Designing a minibinder against protease homolog ARB_03949

A phenylalanine forms the very tip of the target chain, closing a stretch rich in aromatic and aliphatic side chains. The target is the probable neutral protease 2 homolog ARB_03949 from Arthroderma benhamiae, and its partner is a helical minibinder of 92 residues.

Target sequence: TKIVGGSCNQNTLRATQNALGNSARLAQAASRAASQNAAKFQEYFRTNDANAKQRVIARLNSVARESSSANGGSTTYYCSDTMGGCKPRVLAYTLPSRNLVVNCPIYYNLPPLTKQCHAQDQATTTLHEFTHNPAVASPHCQDYAYGYQQCISLPAAKAVQNADNYALFANGMFYSLFTIIF

Starting binder: SLTPEMQDVIDQIKQLMRKYVKQGDLPPELQDGAANLRNADEAEFFSDDEDNQQFLLELMIYLAYIDPEFFNLLMKLQHLKQQQEADEEENQ

Structure prediction before any mutation:
Amino acid sequence: TKIVGGSCNQNTLRATQNALGNSARLAQAASRAASQNAAKFQEYFRTNDANAKQRVIARLNSVARESSSANGGSTTYYCSDTMGGCKPRVLAYTLPSRNLVVNCPIYYNLPPLTKQCHAQDQATTTLHEFTHNPAVASPHCQDYAYGYQQCISLPAAKAVQNADNYALFANGMFYSLFTIIF
Amino acid sequence: SLTPEMQDVIDQIKQLMRKYVKQGDLPPELQDGAANLRNADEAEFFSDDEDNQQFLLELMIYLAYIDPEFFNLLMKLQHLKQQQEADEEENQ
């Protein structure tokens, strides 16, 4: 992922770099977890079909590789909205045809990582956006639903292709454990 | 509530977190938090201070990424929690 430095100040650059590191680590850990907990996989992706599971694993691995490839990979990442695509409640967006991700102003109001299961943070928002980039996740994900309740209500074919299901799975697998431990 | 098996796994998770902080071989973004906690006792290390909890969460995700033993302890804890929930449903 290549960050456009001219779109960043010191704080947004640091936040974006930190989110890329955390997103990579979460995506890789979630990929490994997907094969080890059928009940949790079923909860978020609405199936345990072997082909669906391999597609989810492959996508998470590709997100991890992209998010960890500093000054490399296929994605151009903007810290700010120079192209005017942000709307009042949009955290970030992807232009799939251009392999671009853009953080919107309200992205920086999120914590780097949340302690609350299924709540939003910078890392899982970035993970969500990478699933929309066809150079990273092919075929790229759509936005059929947002939020835990709507996402787990999707049929399996849509859940596997829904960006927010990936973010919620990564969050749900690891952030719920934080509350148990601490 | 925590079962004895869950508490044992949690103790091992916490022990590994303290070990890595003491060794100091952590990525740059974790170095300041690690330096602050290197000589902390258990209560201070795992304090509920907001900045400290952010550090612990980042450390947990990092260790899950690099250490297969740490990752497996997290998965074991998750499995034990799922079993506990299933047993409670059967008894209701």

All structures and outcomes here come from computation and remain untested by experiment. Every substitution is made in the binder, and each design is compared with the baseline, the best design so far.

1. Does histidine in place of Glu58 improve predicted binding? Prediction: no, it stays about the same. Histidine keeps the contact with target Leu113 and adds hydrogen bonds to target Asn22 and Arg25. These may merely replace bonds to water. The starting binder remains the baseline.

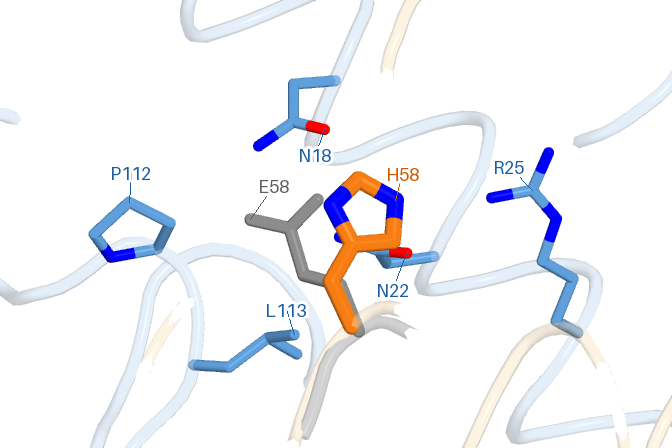
Histidine (orange) in place of Glu58 (gray), with target Asn22, Arg25 and Leu113 (blue). Dashes in these pictures mark polar contacts in a single prediction; a bond that most other predictions lack is treated as absent in the text.

2. Which is predicted to bind more tightly, the baseline or a design with leucine in place of Ile13, methionine in place of Gln53, isoleucine in place of Met75 and valine in place of Lys81? Prediction: neither, they look equivalent. Met53 trades a hydrogen bond to target Lys115 for contact with target Phe182, while Ile75 loses target Met173 and Phe174. Leu13 and Val81 keep their partners. Gains and losses may cancel, and the baseline stands.

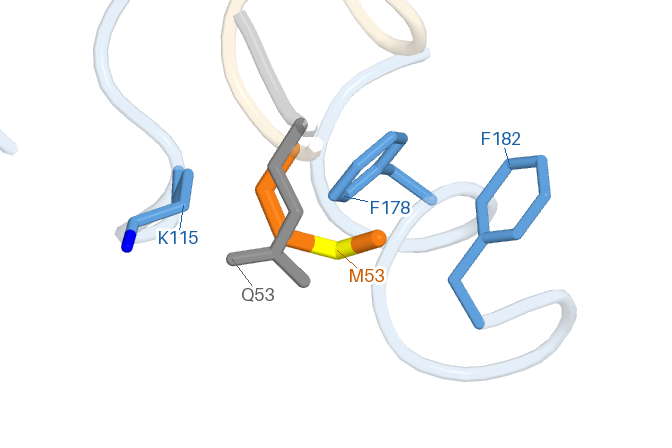
Methionine in place of Gln53, with target Lys115, Phe178 and Phe182.

3. Does tryptophan in place of Phe71 weaken or strengthen the modelled grip? Prediction: the grip is essentially unchanged. The larger ring still lies against target Ala29, Arg32 and Ala33, exchanging contact with target Phe174 for a hydrogen bond to target Gln36. Either aromatic seems to fit, and Phe71 stays.

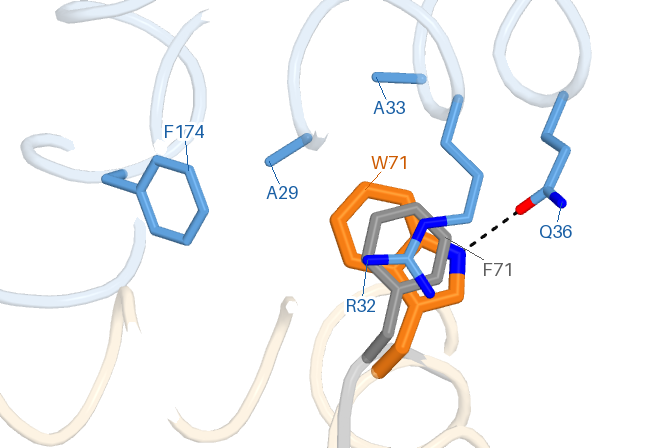
Tryptophan in place of Phe71, with target Arg32, Ala33, Gln36 and Phe174.

4. Is computed binding gained or reduced with alanine in place of Gln78? Prediction: gained. Glutamine forms hydrogen bonds to the target's Asn37 and Met173 backbone, whereas alanine retains only the contact with target Leu177. The contacts do not explain the gain, though alanine's preference for helices could contribute. This design becomes the baseline.

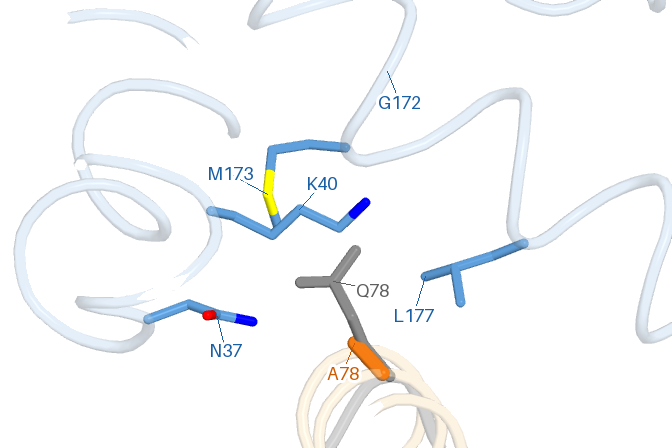
Alanine in place of Gln78, with target Asn37, Met173 and Leu177.

5. Is predicted binding up, down or flat with glutamine in place of Leu57, threonine in place of both Glu58 and Phe71, and asparagine in place of Ile61? Prediction: sharply down. Binder positions 61 and 71 both lose target Phe174, and the two threonines only graze the target. Gln57 adds hydrogen bonds to the target backbone at Thr114 and Lys115. Lost hydrophobic burial probably outweighs these, although no single substitution can be blamed. The baseline is kept.

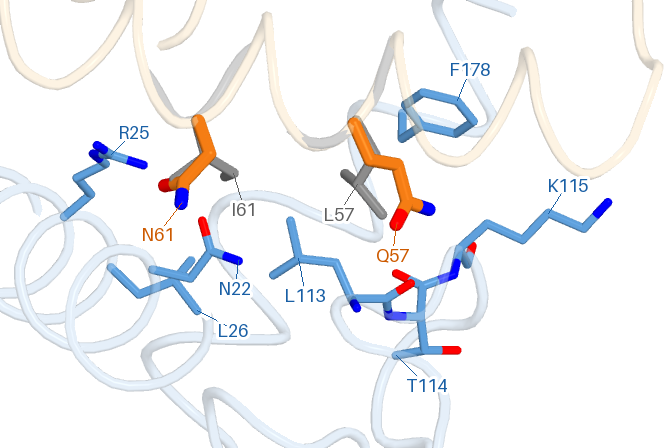
Glutamine in place of Leu57 and asparagine in place of Ile61, with target Leu26, Leu113, Lys115 and Phe178.

6. Is binding expected to improve with glutamate in place of Pro4, glutamine in place of Glu5, and phenylalanine in place of both Glu29 and Met60? Prediction: yes, slightly. Phe60 keeps target Phe174 and Phe178 and also reaches target Leu177 and Ile181. Phe29 rests against target Arg25, replacing a salt bridge, and binder positions 4 and 5 make no lasting contact. Fuller hydrophobic coverage may help, but its effect is not isolated. All four substitutions enter the baseline.

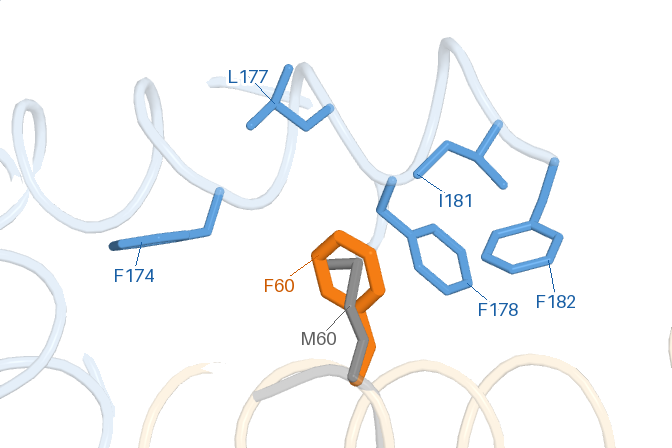
Phenylalanine in place of Met60, with target Phe174, Leu177, Phe178 and Ile181.

7. Which is expected to hold the target more tightly, the baseline or a design with tyrosine in place of Ile61 and glutamine in place of Phe71? Prediction: the baseline, by far. Tyr61 gains target Leu113 but loses target Arg25 and Tyr175. Gln71 keeps only target Arg32, letting go of target Ala33 and Phe174. As in design 5, disturbed hydrophobic packing is a plausible cause, and either position could be responsible.

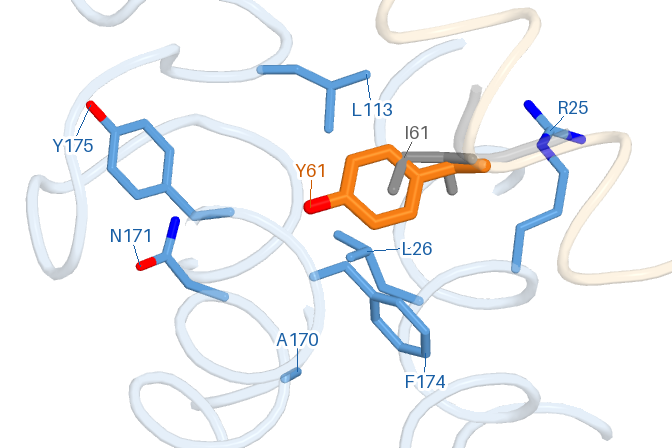
Tyrosine in place of Ile61, with target Arg25, Leu26, Leu113, Phe174 and Tyr175.

8. Does phenylalanine in place of both Leu74 and Leu77 weaken or strengthen the modelled grip? Prediction: it weakens it. The rings add contacts with target Met173 and Ile180, respectively, but binder Ile13 and Lys14 lose target Ile181, and binder Gln53 loses target Phe178. The extra bulk may unsettle the neighboring helices. Both leucines stay.

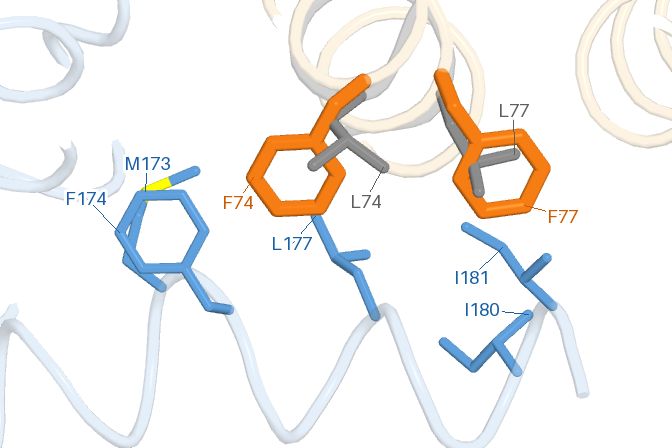
Phenylalanine in place of Leu74 and Leu77, with target Met173, Leu177, Ile180 and Ile181.

9. Is computed binding gained or reduced with tyrosine in place of Phe60? Prediction: neither, it is about the same. Tyrosine forms hydrogen bonds to the target backbone at Phe174 and Phe178 but gives up target Leu177 and Ile181. This looks like an even exchange, and the baseline keeps Phe60.

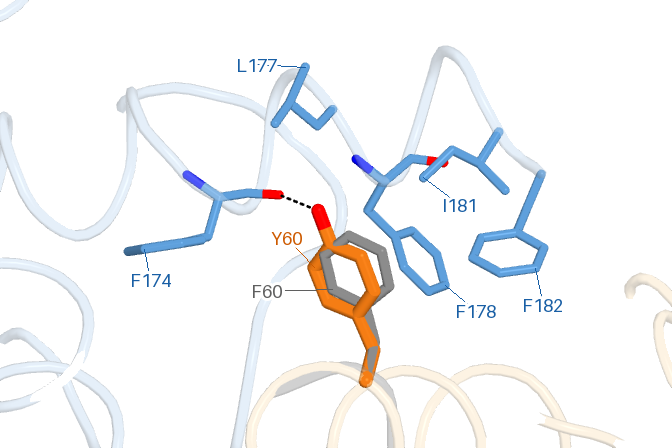
Tyrosine in place of Phe60, with target Phe174, Leu177, Phe178 and Ile181.

10. Is predicted binding up, down or flat with histidine in place of Glu58 and alanine in place of Ile66? Prediction: up. His58 keeps target Leu113 and adds hydrogen bonds to target Asn18 and Asn22. Binder position 66 has no stable target contact before or after. Since histidine alone makes little difference in design 1, the gain may depend on an indirect effect of Ala66 or on the altered baseline. Both substitutions are carried forward.

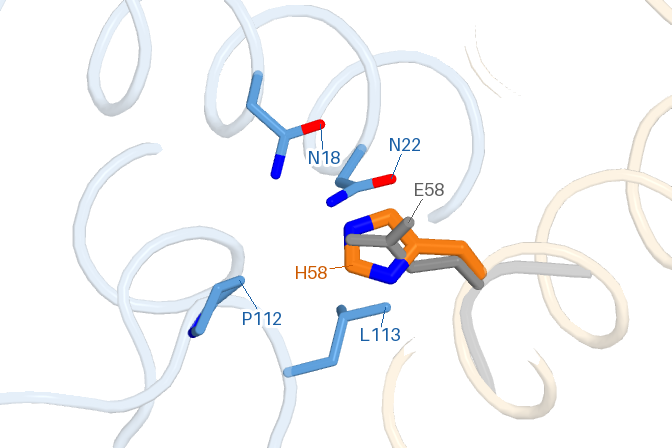
Histidine in place of Glu58, with target Asn18, Asn22 and Leu113.

11. Does isoleucine in place of Gln54 improve predicted binding? Prediction: no, it stays about level. Glutamine touches target Pro112 and forms a hydrogen bond to the backbone of target Leu113. Isoleucine maintains neither, suggesting that these contacts contribute little. The baseline is unchanged.

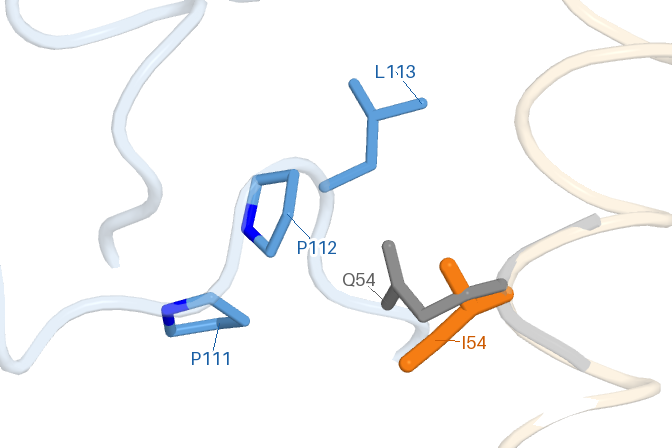
Isoleucine in place of Gln54, with target Pro111, Pro112 and Leu113.

12. Which is predicted to bind more tightly, the baseline or a design with methionine in place of Gln53, valine in place of His58, arginine in place of Phe60 and tyrosine in place of Leu74? Prediction: the baseline, by a wide margin. Arg60 loses target Leu177, Ile181 and Phe182, Val58 loses both hydrogen bonds, and Met53 loses target Lys115. Arg60 and Tyr74 each gain a hydrogen bond to the backbone of target Phe174. Placing a charge among hydrophobic residues is probably costly, but the four effects cannot be separated.

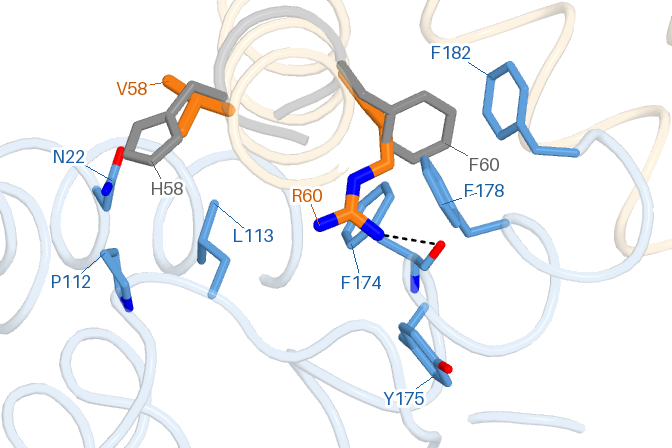
Arginine in place of Phe60 and valine in place of His58, with target Asn22, Leu113, Phe174 and Phe178.

13. Is the modelled grip weaker or stronger with glycine in place of Leu37, methionine in place of Phe60, glutamine in place of Ala78 and aspartate in place of Glu89? Prediction: essentially unchanged. Met60 touches only target Phe178, while Gln78 forms hydrogen bonds to the target's Ser176 and Met173 backbone. Binder positions 37 and 89 have no persistent target partner. New polar contacts may offset lost packing, so neither Phe60 nor Ala78 appears indispensable. The baseline stands.

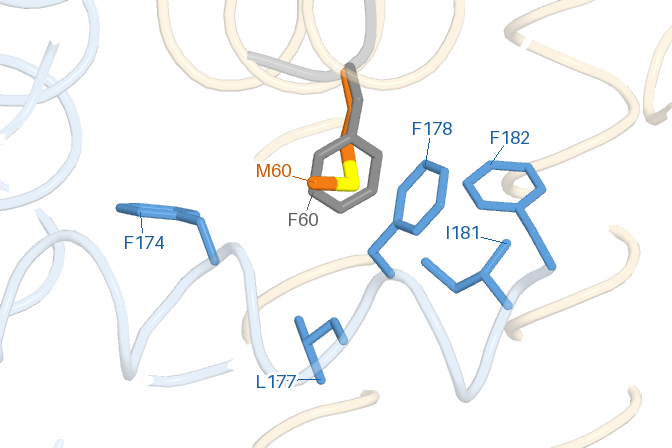
Methionine in place of Phe60, with target Phe174, Phe178 and Phe182.

14. Is computed binding gained or reduced with glutamate in place of both His58 and Gln82? Prediction: neither, it holds about steady. Glu58 keeps target Asn18 and Leu113 but loses the hydrogen bond to target Asn22, while Glu82 preserves the one to target Asn37. This casts further doubt on histidine as the source of the gain in design 10. Neither substitution is adopted.

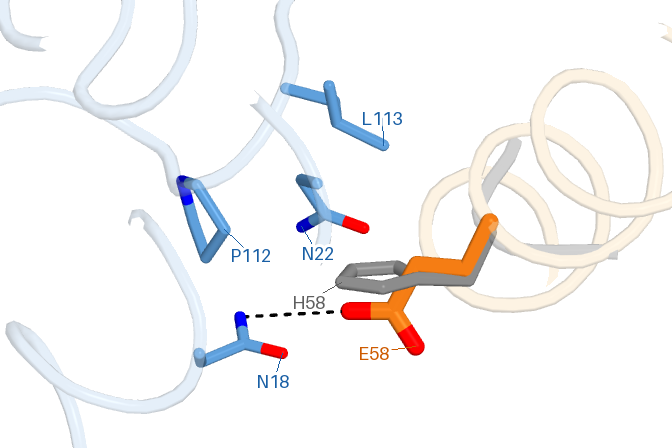
Glutamate in place of His58, with target Asn18, Asn22 and Leu113.

15. Is predicted binding up, down or flat with tyrosine in place of Leu57 and glutamine in place of Ala78? Prediction: down. Tyr57 leaves target Thr114 and Lys115 for target Tyr175, bonding to its backbone, while binder Ile61 loses that residue. Gln78 adds contact with target Lys40. The ring may crowd its neighbors, but glutamine also trails alanine in design 4 and could share the blame. The baseline is retained.

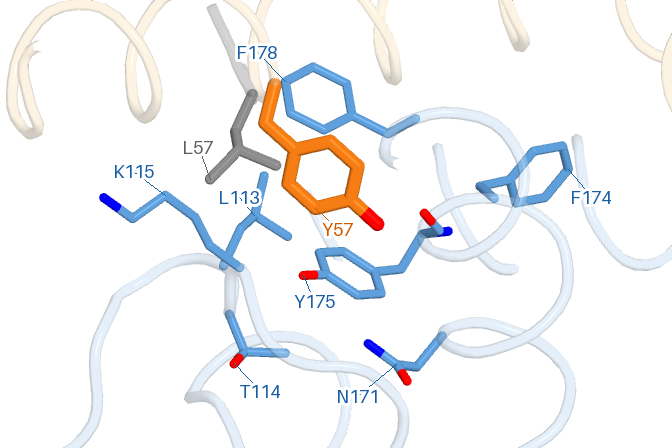
Tyrosine in place of Leu57, with target Leu113, Lys115, Tyr175 and Phe178.

The best overall is design 10, predicted to bind far better than the starting binder, with a confidently modelled interface. It carries the new residues Glu4, Gln5, Phe29, His58, Phe60, Ala66 and Ala78.

Final binder: SLTEQMQDVIDQIKQLMRKYVKQGDLPPFLQDGAANLRNADEAEFFSDDEDNQQFLLHLFIYLAYADPEFFNLLMKLAHLKQQQEADEEENQ

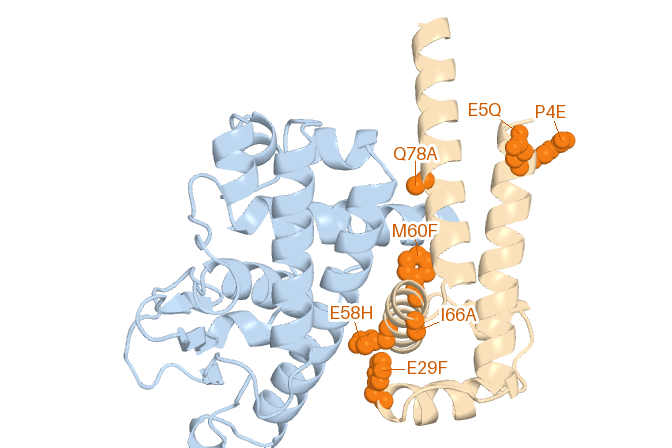
The final complex, with the target pale blue, the binder pale orange and side chains that differ from the start as orange spheres.

The predictions favor a binder that covers the target's hydrophobic stretch from Phe174 to Phe182 with well-fitted nonpolar side chains. On the binder, that means leucine at 57, 74 and 77, isoleucine at 61, an aromatic ring at 71, and a large uncharged residue at 60, where phenylalanine, tyrosine and, in some settings, methionine serve. Binder Ile10, Ile13, Lys14, Met17 and Phe46 surround the target's last two residues, though their individual importance is untested.

Around this core, the predictions favor alanine at binder position 78 and the pairing of His58 with Ala66, while extra hydrogen bonds bring no dependable gain. They argue against polar replacements across 57, 61 and 71, a positive charge at 60, and bulkier rings at 57 or at 74 and 77 together, although each warning rests on substitutions made in combination.